# Side-chain edits in a minibinder against a *Moraxella* phage tail assembly chaperone

The target was the phage tail assembly chaperone protein (E, or 41 or 14) from *Moraxella cuniculi* DSM 21768.

Target sequence, possibly a single domain: MSKFTRDTLLKAIAKPAKPKQVTVGDQSFYIRKISVKEQSELAKLNDGKDADVFQGVANLALVGLSDEDGNQLLTTDDLDAVLQMPVEMLFGLADQINHFNGFNKTVETAEKN

Starting binder sequence: MDEMERRFREAERAVRDDPELRRNFRKFRREMIEMFDRIMRSAGGGDDDEASERIMKLFKSGMPWFAQFVRQRRAARRARR

Folding the sequences together gives this model.
């Protein structure tokens, strides 16, 4: 049994989480857990002068879409393609990513208010 | 349509004291309305009920995302003080 030391903790938290398969409309996607570092980068993008809600949702999808192995599927070069998705699909996909990452409580609370 | 206008007015009022958030809201509203218009045009008058349902679904999805964006932006600004 490994001891809970600095080194064993860092190894455990570096292990990629298993992705989840979801369906939005007629399309199937894999989504992934988003790291604290990735969340920080998303927050920086959302604080930009030209940031808006749609770009923010699209950026979440860029980071949260996964291959079968949990690796990030898209890069920032793919932003325009993501923004061309039917917006219902994009919002639905982003909701699934939020739900998988445990962020959905914040969105639900704001809606209820 | 009256409900959507009321909700947009409430959201605009919530950000009226912040010029950047006001600009962000106007952009968000403009883009939402533009998408509503595209949905109505693609329906061609034959599927008005379906187009209205899609528009309402889009509206109900978008408004919480705007609210979250505002909260995150305000939190980031408080952190910079």
């Amino acid at each position: 049994m490994s001891k809970f030391t600095r080194d064993t903790l860092l190894k455990a938290i570096a292990k990629p989480a298993k992705p989840k398969q979801v369906t939005v409309g007629d399309q199937s996607f894999y989504i992934r857990k988003i790291s604290v570092k990735e969340q920080s980068e998303l927050a920086k993008l959302n604080d930009g002068k030209d940031a808006d809600v749609f770009q923010g949702v699209a950026n979440l999808a860029l980071v949260g879409l996964s291959d079968e192995d949990g690796n990030q599927l898209l890069t920032t070069d793919d932003l325009d393609a993501v923004l061309q998705m039917p917006v219902e699909m994009l919002f639905g996909l982003a909701d699934q990513i939020n739900h998988f990452n445990g962020f959905n409580k914040t969105v639900e609370t704001a809606e209820k208010n | 349509m009256d409900e959507m206008e009321r909700r947009f007015r409430e959201a605009e009022r919530a950000v009226r004291d912040d010029p950047e958030l006001r600009r962000n809201f106007r952009k968000f509203r403009r883009e939402m309305i533009e998408m509503f218009d595209r949905i109505m045009r693609s329906a061609g008058g034959g599927d008005d009920d379906e187009a209205s349902e899609r528009i309402m679904k889009l509206f109900k999805s978008g408004m919480p995302w705007f609210a979250q964006f505002v909260r995150q932006r305000r939190a980031a600004r408080r952190a910079r003080r």

All structures and changes in binding were predicted computationally, and none was confirmed by measurement.

## Step 1: F28L

F28L was predicted to weaken binding greatly. In the starting design, Phe28 of binder helix 2 lay against target Val53 and Phe54, whereas with leucine the binder could not be placed reliably. Leucine is hydrophobic but smaller and lacks a flat ring, so it may have fitted this patch poorly.

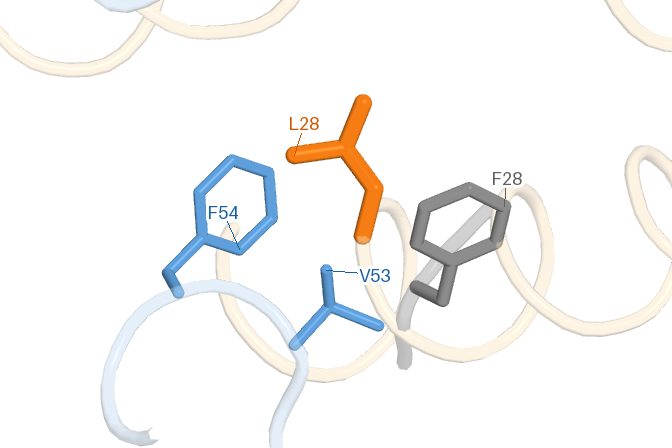
F28L beside target Val53 and Phe54, with the old side chain in gray, the new one in orange and target residues in blue. Throughout, dashed lines are the polar contacts of just the one model drawn; only those that persist from model to model count as bonds in the text.

## Step 2: F66L

By the score, F66L was far inferior to the starting design. Phe66, in binder helix 3, had also rested on target Val53, and its replacement left the bound arrangement uncertain. Covering that valine probably depended on side-chain size and shape as well as hydrophobicity.

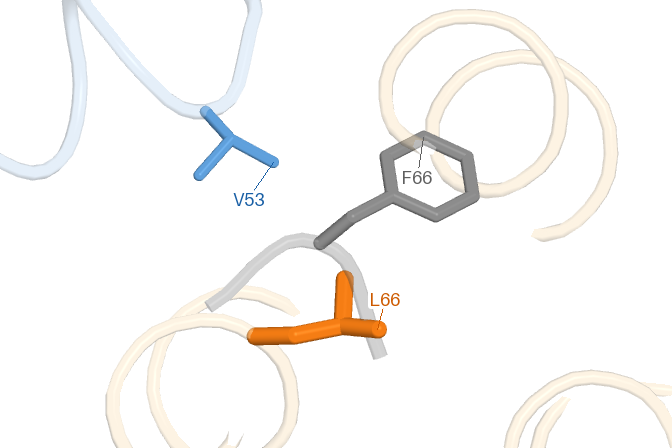
F66L next to target Val53.

## Step 3: M35F

M35F was expected to enhance affinity, and the variant became the best design so far. At this site in binder helix 2, methionine and phenylalanine both contacted target Phe54 and Val87. Since the partners were unchanged, the gain may have come from a broader, more rigid side chain fitting the same nonpolar surface more closely.

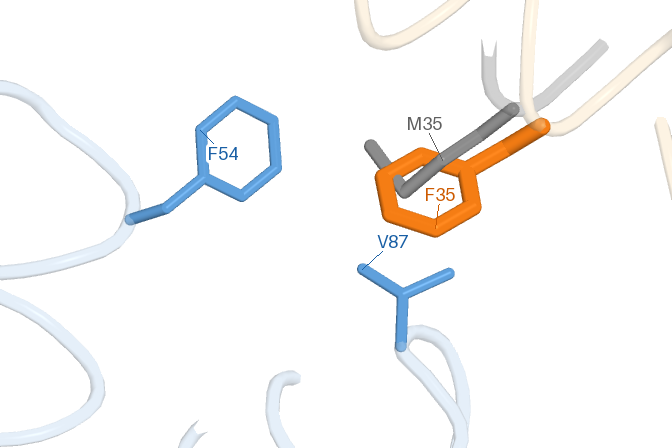
M35F with target Phe54 and Val87.

## Step 4: F35M+R71E

The pair F35M+R71E was expected to hurt binding and was not kept. The restored methionine still met target Phe54 and Val87. In binder helix 3, Arg71 had grazed target Thr106 and Val107, while glutamate found no lasting partner. Undoing the previous gain could account for the decline, leaving the effect of the charge reversal unresolved.

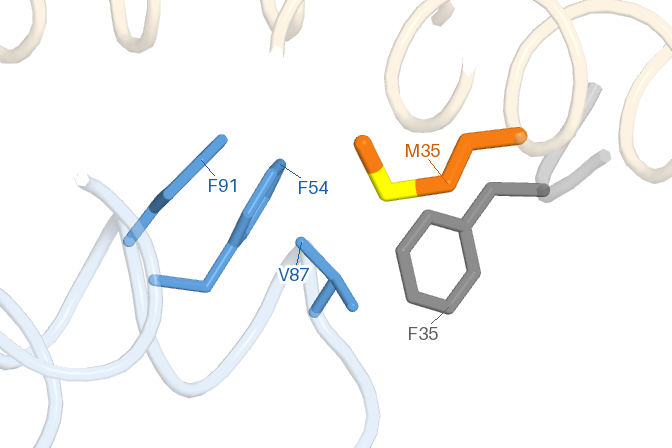
F35M among target Phe54, Val87 and Phe91.

## Step 5: W65H

A large reduction in affinity was expected from W65H. Trp65 of binder helix 3 had nestled among target Val57, Leu60, Phe91, Ala94, Asp95 and Asn98, with a hydrogen bond to Asp95. The histidine variant gave no dependable model of the complex. Its smaller, more polar ring was probably a poor match for this largely hydrophobic site.

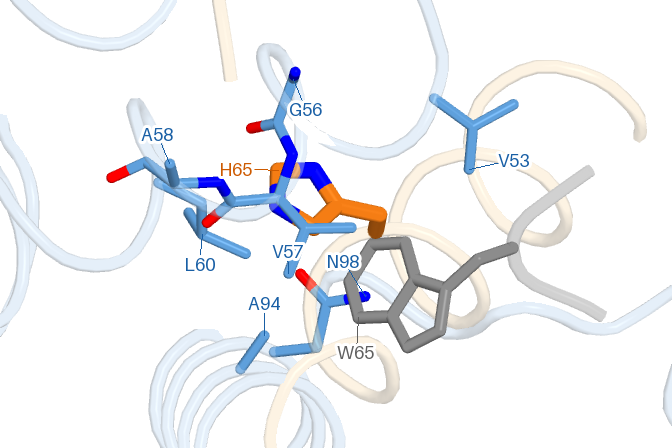
W65H overlaid on the earlier pose, with target residues including Val57, Leu60, Ala94 and Asn98.

## Step 6: F28M

F28M was far inferior by the score to the best design so far. Once the binder's ring was removed from target Val53 and Phe54, its position again became uncertain. Flexible methionine, like branched leucine, apparently could not reproduce the packing of phenylalanine.

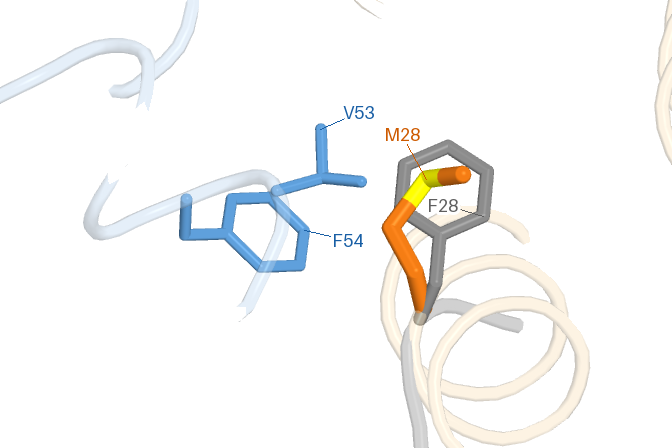
F28M alongside target Val53 and Phe54.

## Step 7: K60R+R71A

K60R+R71A left predicted binding about the same, and neither edit was carried forward. Both lay in binder helix 3, where position 60 had no persistent contact as lysine or arginine. Position 71 exchanged a glancing approach to target Thr106 and Val107 for one to Ala110, suggesting that both binder sites were peripheral.

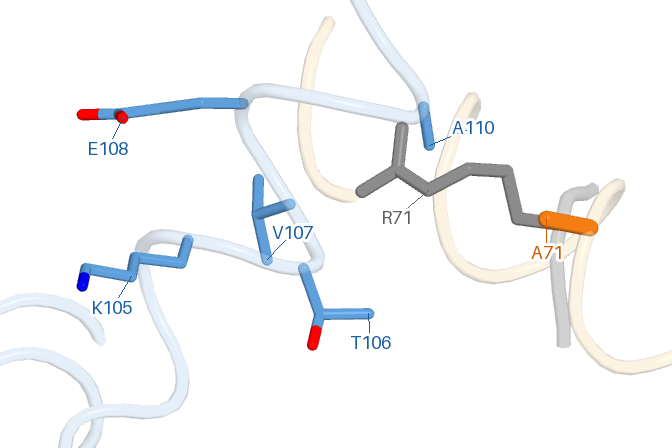
R71A near target Lys105, Thr106, Val107, Glu108 and Ala110.

## Step 8: F69V

Binding was predicted to weaken sharply with F69V. Phe69 in binder helix 3 had covered target loop residues Ala51 and Asp52 and the adjacent Val53. No trustworthy binding mode emerged with valine, which was probably too short to span that surface and is also less favorable in a helix.

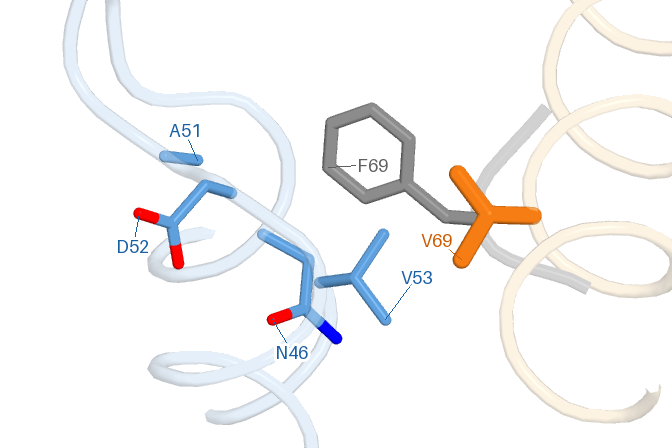
F69V superimposed on the earlier pose, with target Asn46, Ala51, Asp52 and Val53.

## Step 9: E3D

E3D was expected to hurt binding severely. Glu3, in binder helix 1, had made no sustained contact with the target, yet the aspartate variant could not be positioned with confidence. The contacts did not explain this result, although aspartate's lower helix propensity might have contributed.

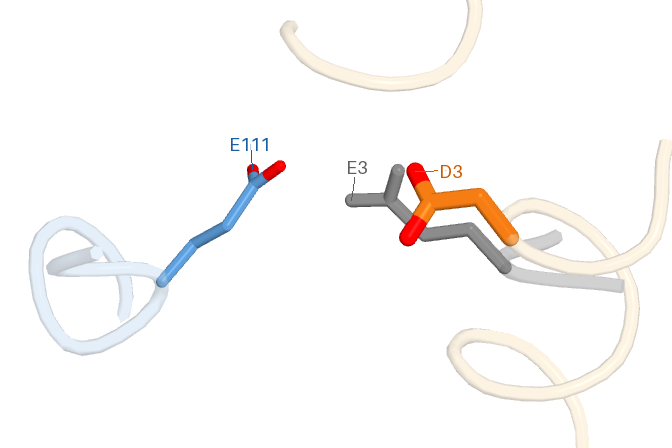
E3D overlaid on the earlier pose, with target Glu111.

## Step 10: R80E

R80E was expected to reduce affinity greatly. Arg80, near the end of binder helix 3, had formed a salt bridge with target Asp47, and the complex became poorly defined after the edit. Glutamate presumably turned an attraction into a repulsion between carboxylates.

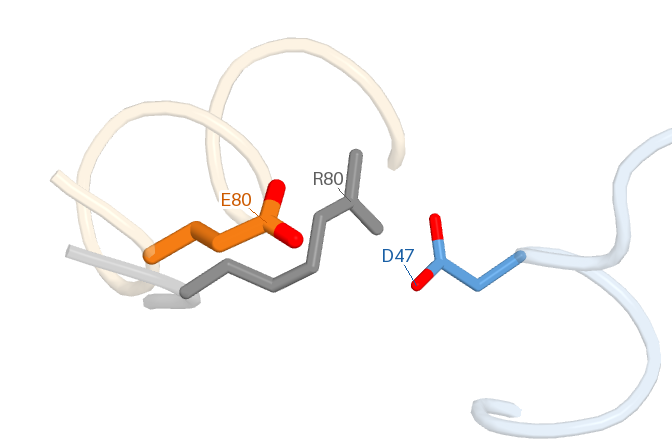
R80E placed on the earlier pose, with target Asp47.

## Step 11: E31Y

By the score, E31Y was far inferior. Glu31 of binder helix 2 had leaned on target Phe54 while sitting near the similarly charged Asp52. Tyrosine removed the negative charge and offered a ring, but yielded no reliable complex. The contacts gave no clear reason; the ring may have been too bulky here.

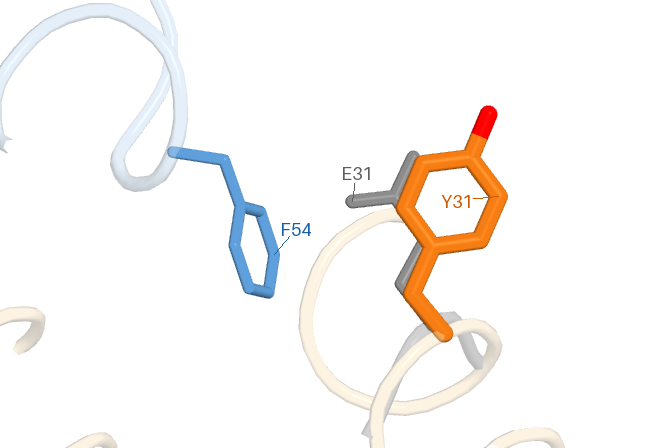
E31Y superimposed on the earlier pose, with target Phe54.

## Step 12: F28W

F28W was predicted to weaken binding by a wide margin. With tryptophan replacing the ring that met target Val53 and Phe54, the binder had no well-supported orientation. Together with the leucine and methionine results, this suggested a site matched to phenylalanine's shape, where neither hydrophobicity nor aromaticity alone sufficed.

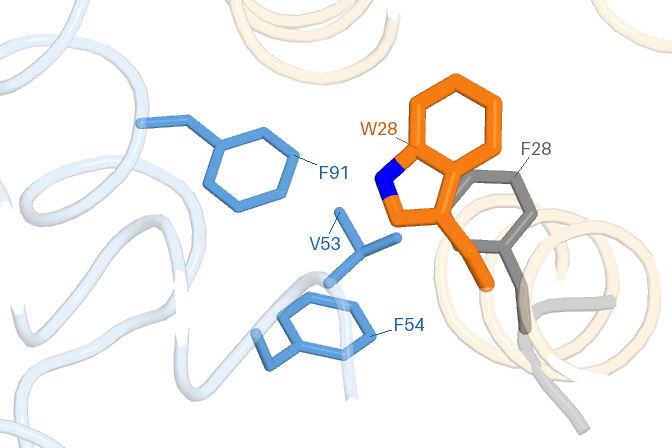
F28W among target Val53, Phe54 and Phe91.

## Step 13: F35M+R73E

Together, F35M+R73E were expected to hurt binding badly. Binder Phe35 had contacted target Phe54 and Val87, while Arg73 in binder helix 3 had brushed target Asn46, Asp47, Gly48 and Ala51. The variant's placement was unresolved. A new negative charge near Asp47 may have compounded the loss of the ring, but this step did not separate the effects.

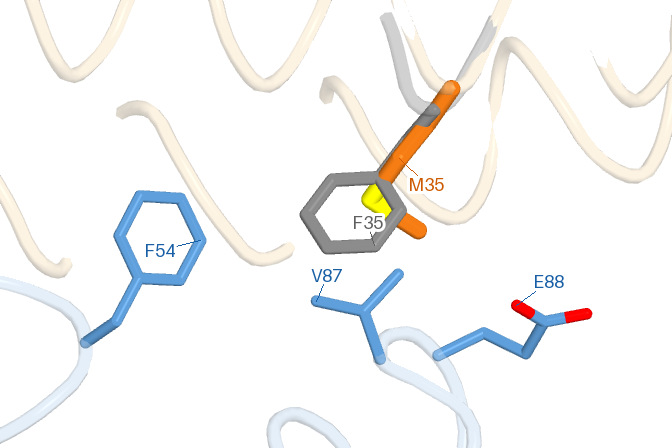
F35M overlaid on the earlier pose, with target Phe54, Val87 and Glu88.

## Step 14: F35Y

F35Y was roughly equivalent by the score, so phenylalanine stayed. Tyrosine preserved the contacts with target Phe54 and Val87, and elsewhere binder Gln68 gained a hydrogen bond to target Asn98. The site seemed to accommodate the added hydroxyl without net benefit.

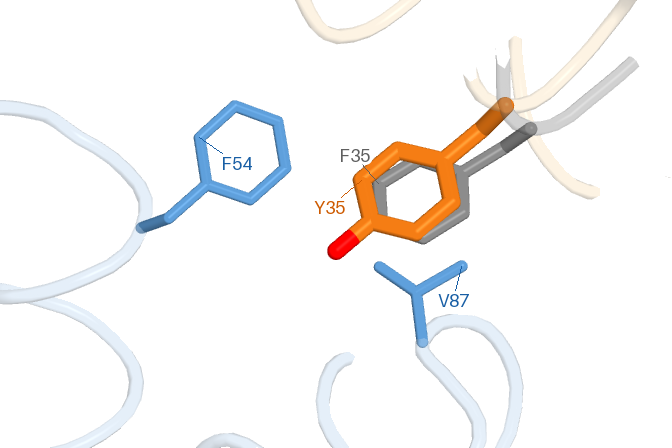
F35Y beside target Phe54 and Val87.

## Step 15: R73L

Affinity was expected to fall steeply with R73L. Although binder Arg73 only skimmed target Asn46, Asp47, Gly48 and Ala51 in the best design so far, leucine left no convincing bound arrangement. The arginine had formed a salt bridge with Asp47 in the starting design, and its charge and polarity may have mattered more than its light contacts implied.

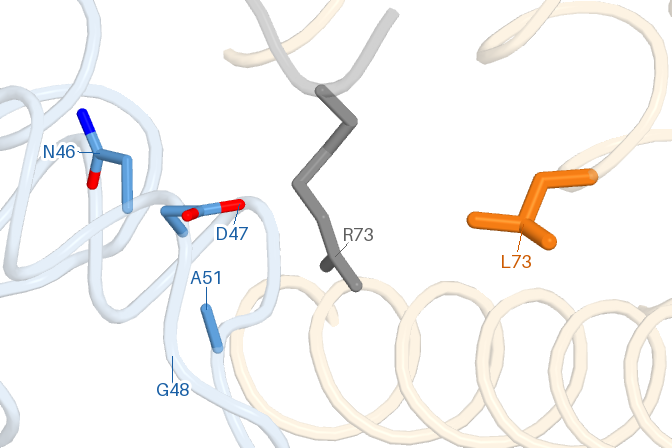
R73L placed on the earlier pose, with target Asn46, Asp47, Gly48 and Ala51.

## Step 16: A76G

A76G was predicted to weaken binding drastically. Ala76 of binder helix 3 had sat against target Asp47, and the glycine variant could not be modelled securely on the target. Losing the methyl group probably both removed a close contact and made the helix less stable.

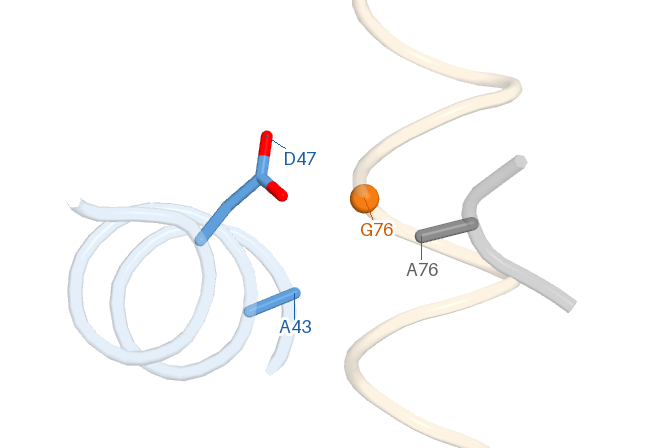
A76G superimposed on the earlier pose, with target Ala43 and Asp47.

## Step 17: E3Q+W65F

E3Q+W65F was predicted to strengthen binding greatly, and both edits joined M35F in the best design so far. Binder position 3 still had no stable partner. Binder Phe65 retained contact with target Val57, Phe91, Ala94 and Asp95, but gave up tryptophan's packing with Leu60 and Asn98 and its hydrogen bond to Asp95. Elsewhere, binder Asn24 gained a hydrogen bond to the backbone of target Ala51, binder Gln68 gained one to target Asn98, and binder Arg54 settled against target Glu88.

A compact ring that, unlike histidine, was wholly nonpolar may have let the helices seat better. Neither edit was tried alone, however, and E3D had shown that position 3 could affect the prediction, so the gain belonged to the pair.

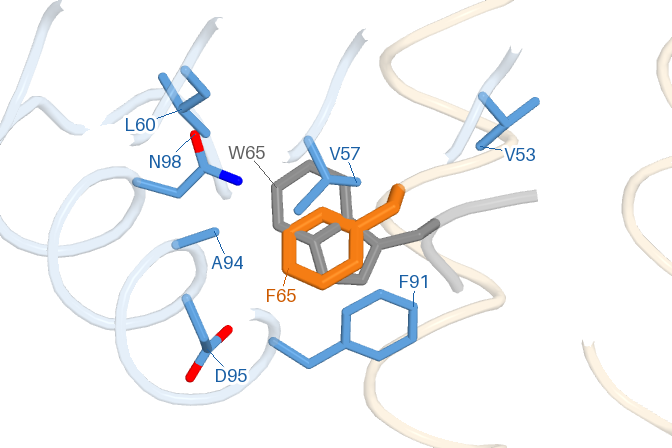
W65F among target Val53, Val57, Leu60, Phe91, Ala94, Asp95 and Asn98.

## Step 18: P64R

P64R was superior by the score and was carried forward. Pro64 in binder helix 3 had not engaged the target consistently, whereas arginine formed a salt bridge with target Asp95 and lay against Val107. Binder Ser61 also gained a hydrogen bond to Asp95, while binder Arg54 lost its packing against target Glu88. The benefit plausibly came from complementing the acidic Asp95, perhaps aided by removing a proline from the helix.

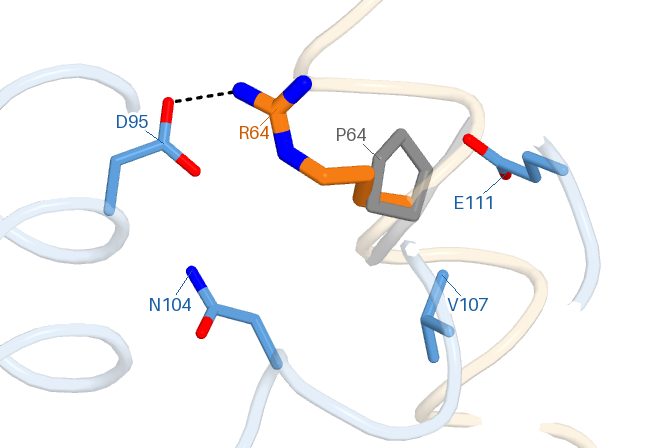
P64R with target Asp95, Asn104, Val107 and Glu111.

## Step 19: F35L

F35L was expected neither to help nor to hurt appreciably, and it was not adopted. Leucine still reached target Phe54 and Val87, although binder Leu58 lost contact with Val87. An aromatic ring thus appeared unnecessary at binder position 35; what phenylalanine, tyrosine and leucine shared was hydrophobic bulk with less flexibility than methionine.

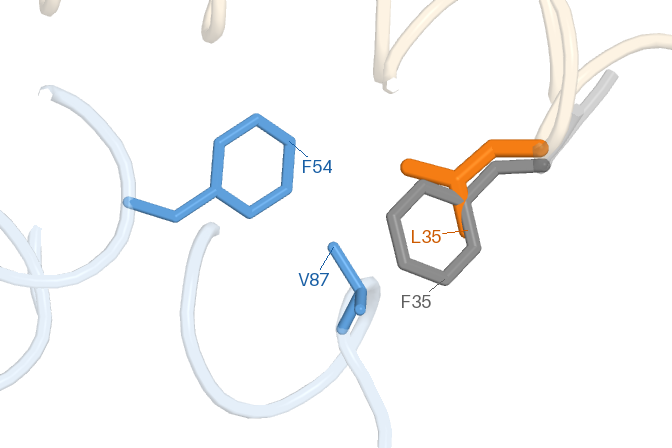
F35L next to target Phe54 and Val87.

## The final design: E3Q+M35F+P64R+W65F

The best design overall was far superior to the start by the score, and its interface was predicted with confidence.

Final binder sequence: MDQMERRFREAERAVRDDPELRRNFRKFRREMIEFFDRIMRSAGGGDDDEASERIMKLFKSGMRFFAQFVRQRRAARRARR

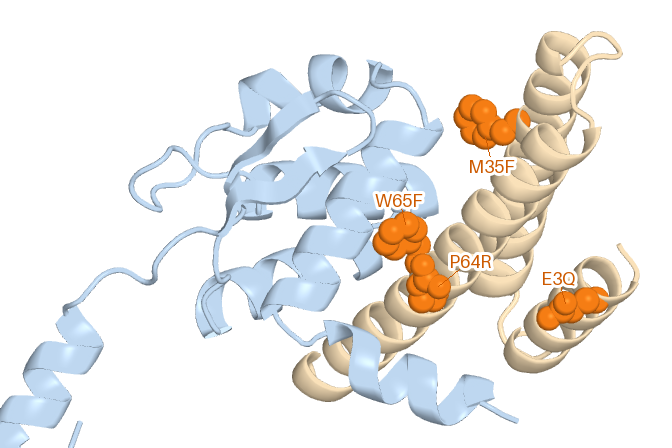
The whole final complex, with the target in pale blue, the binder in pale orange and side chains that differ from the start as orange spheres.

The predictions favored a hydrophobic face on binder helices 2 and 3, covering target Val53, Phe54, Val57, Val87 and Phe91. On the binder, phenylalanine was preferred to every alternative tried at positions 28, 66 and 69. Position 35 accepted phenylalanine, tyrosine or leucine, with methionine less favorable. Position 65 suited a hydrophobic aromatic ring, and the best result came with phenylalanine there alongside Gln3.

Around this core, the models favored positive charges facing the target's acidic residues. Binder Arg64 paired with target Asp95, and binder Arg73, Arg77 and Arg80 gathered around target Asp47, with binder Ala76 fitting close by. Binder Arg7, Lys27 and Arg54 formed salt bridges with target Glu111, Asp52 and Glu88, respectively, though these positions, like Arg77, were never edited.

The binder changes that the predictions disfavored were smaller side chains at 28, 66 or 69, tryptophan at 28, histidine at 65, tyrosine at 31, aspartate at 3, glycine at 76, and loss of the positive charge at 73 or 80.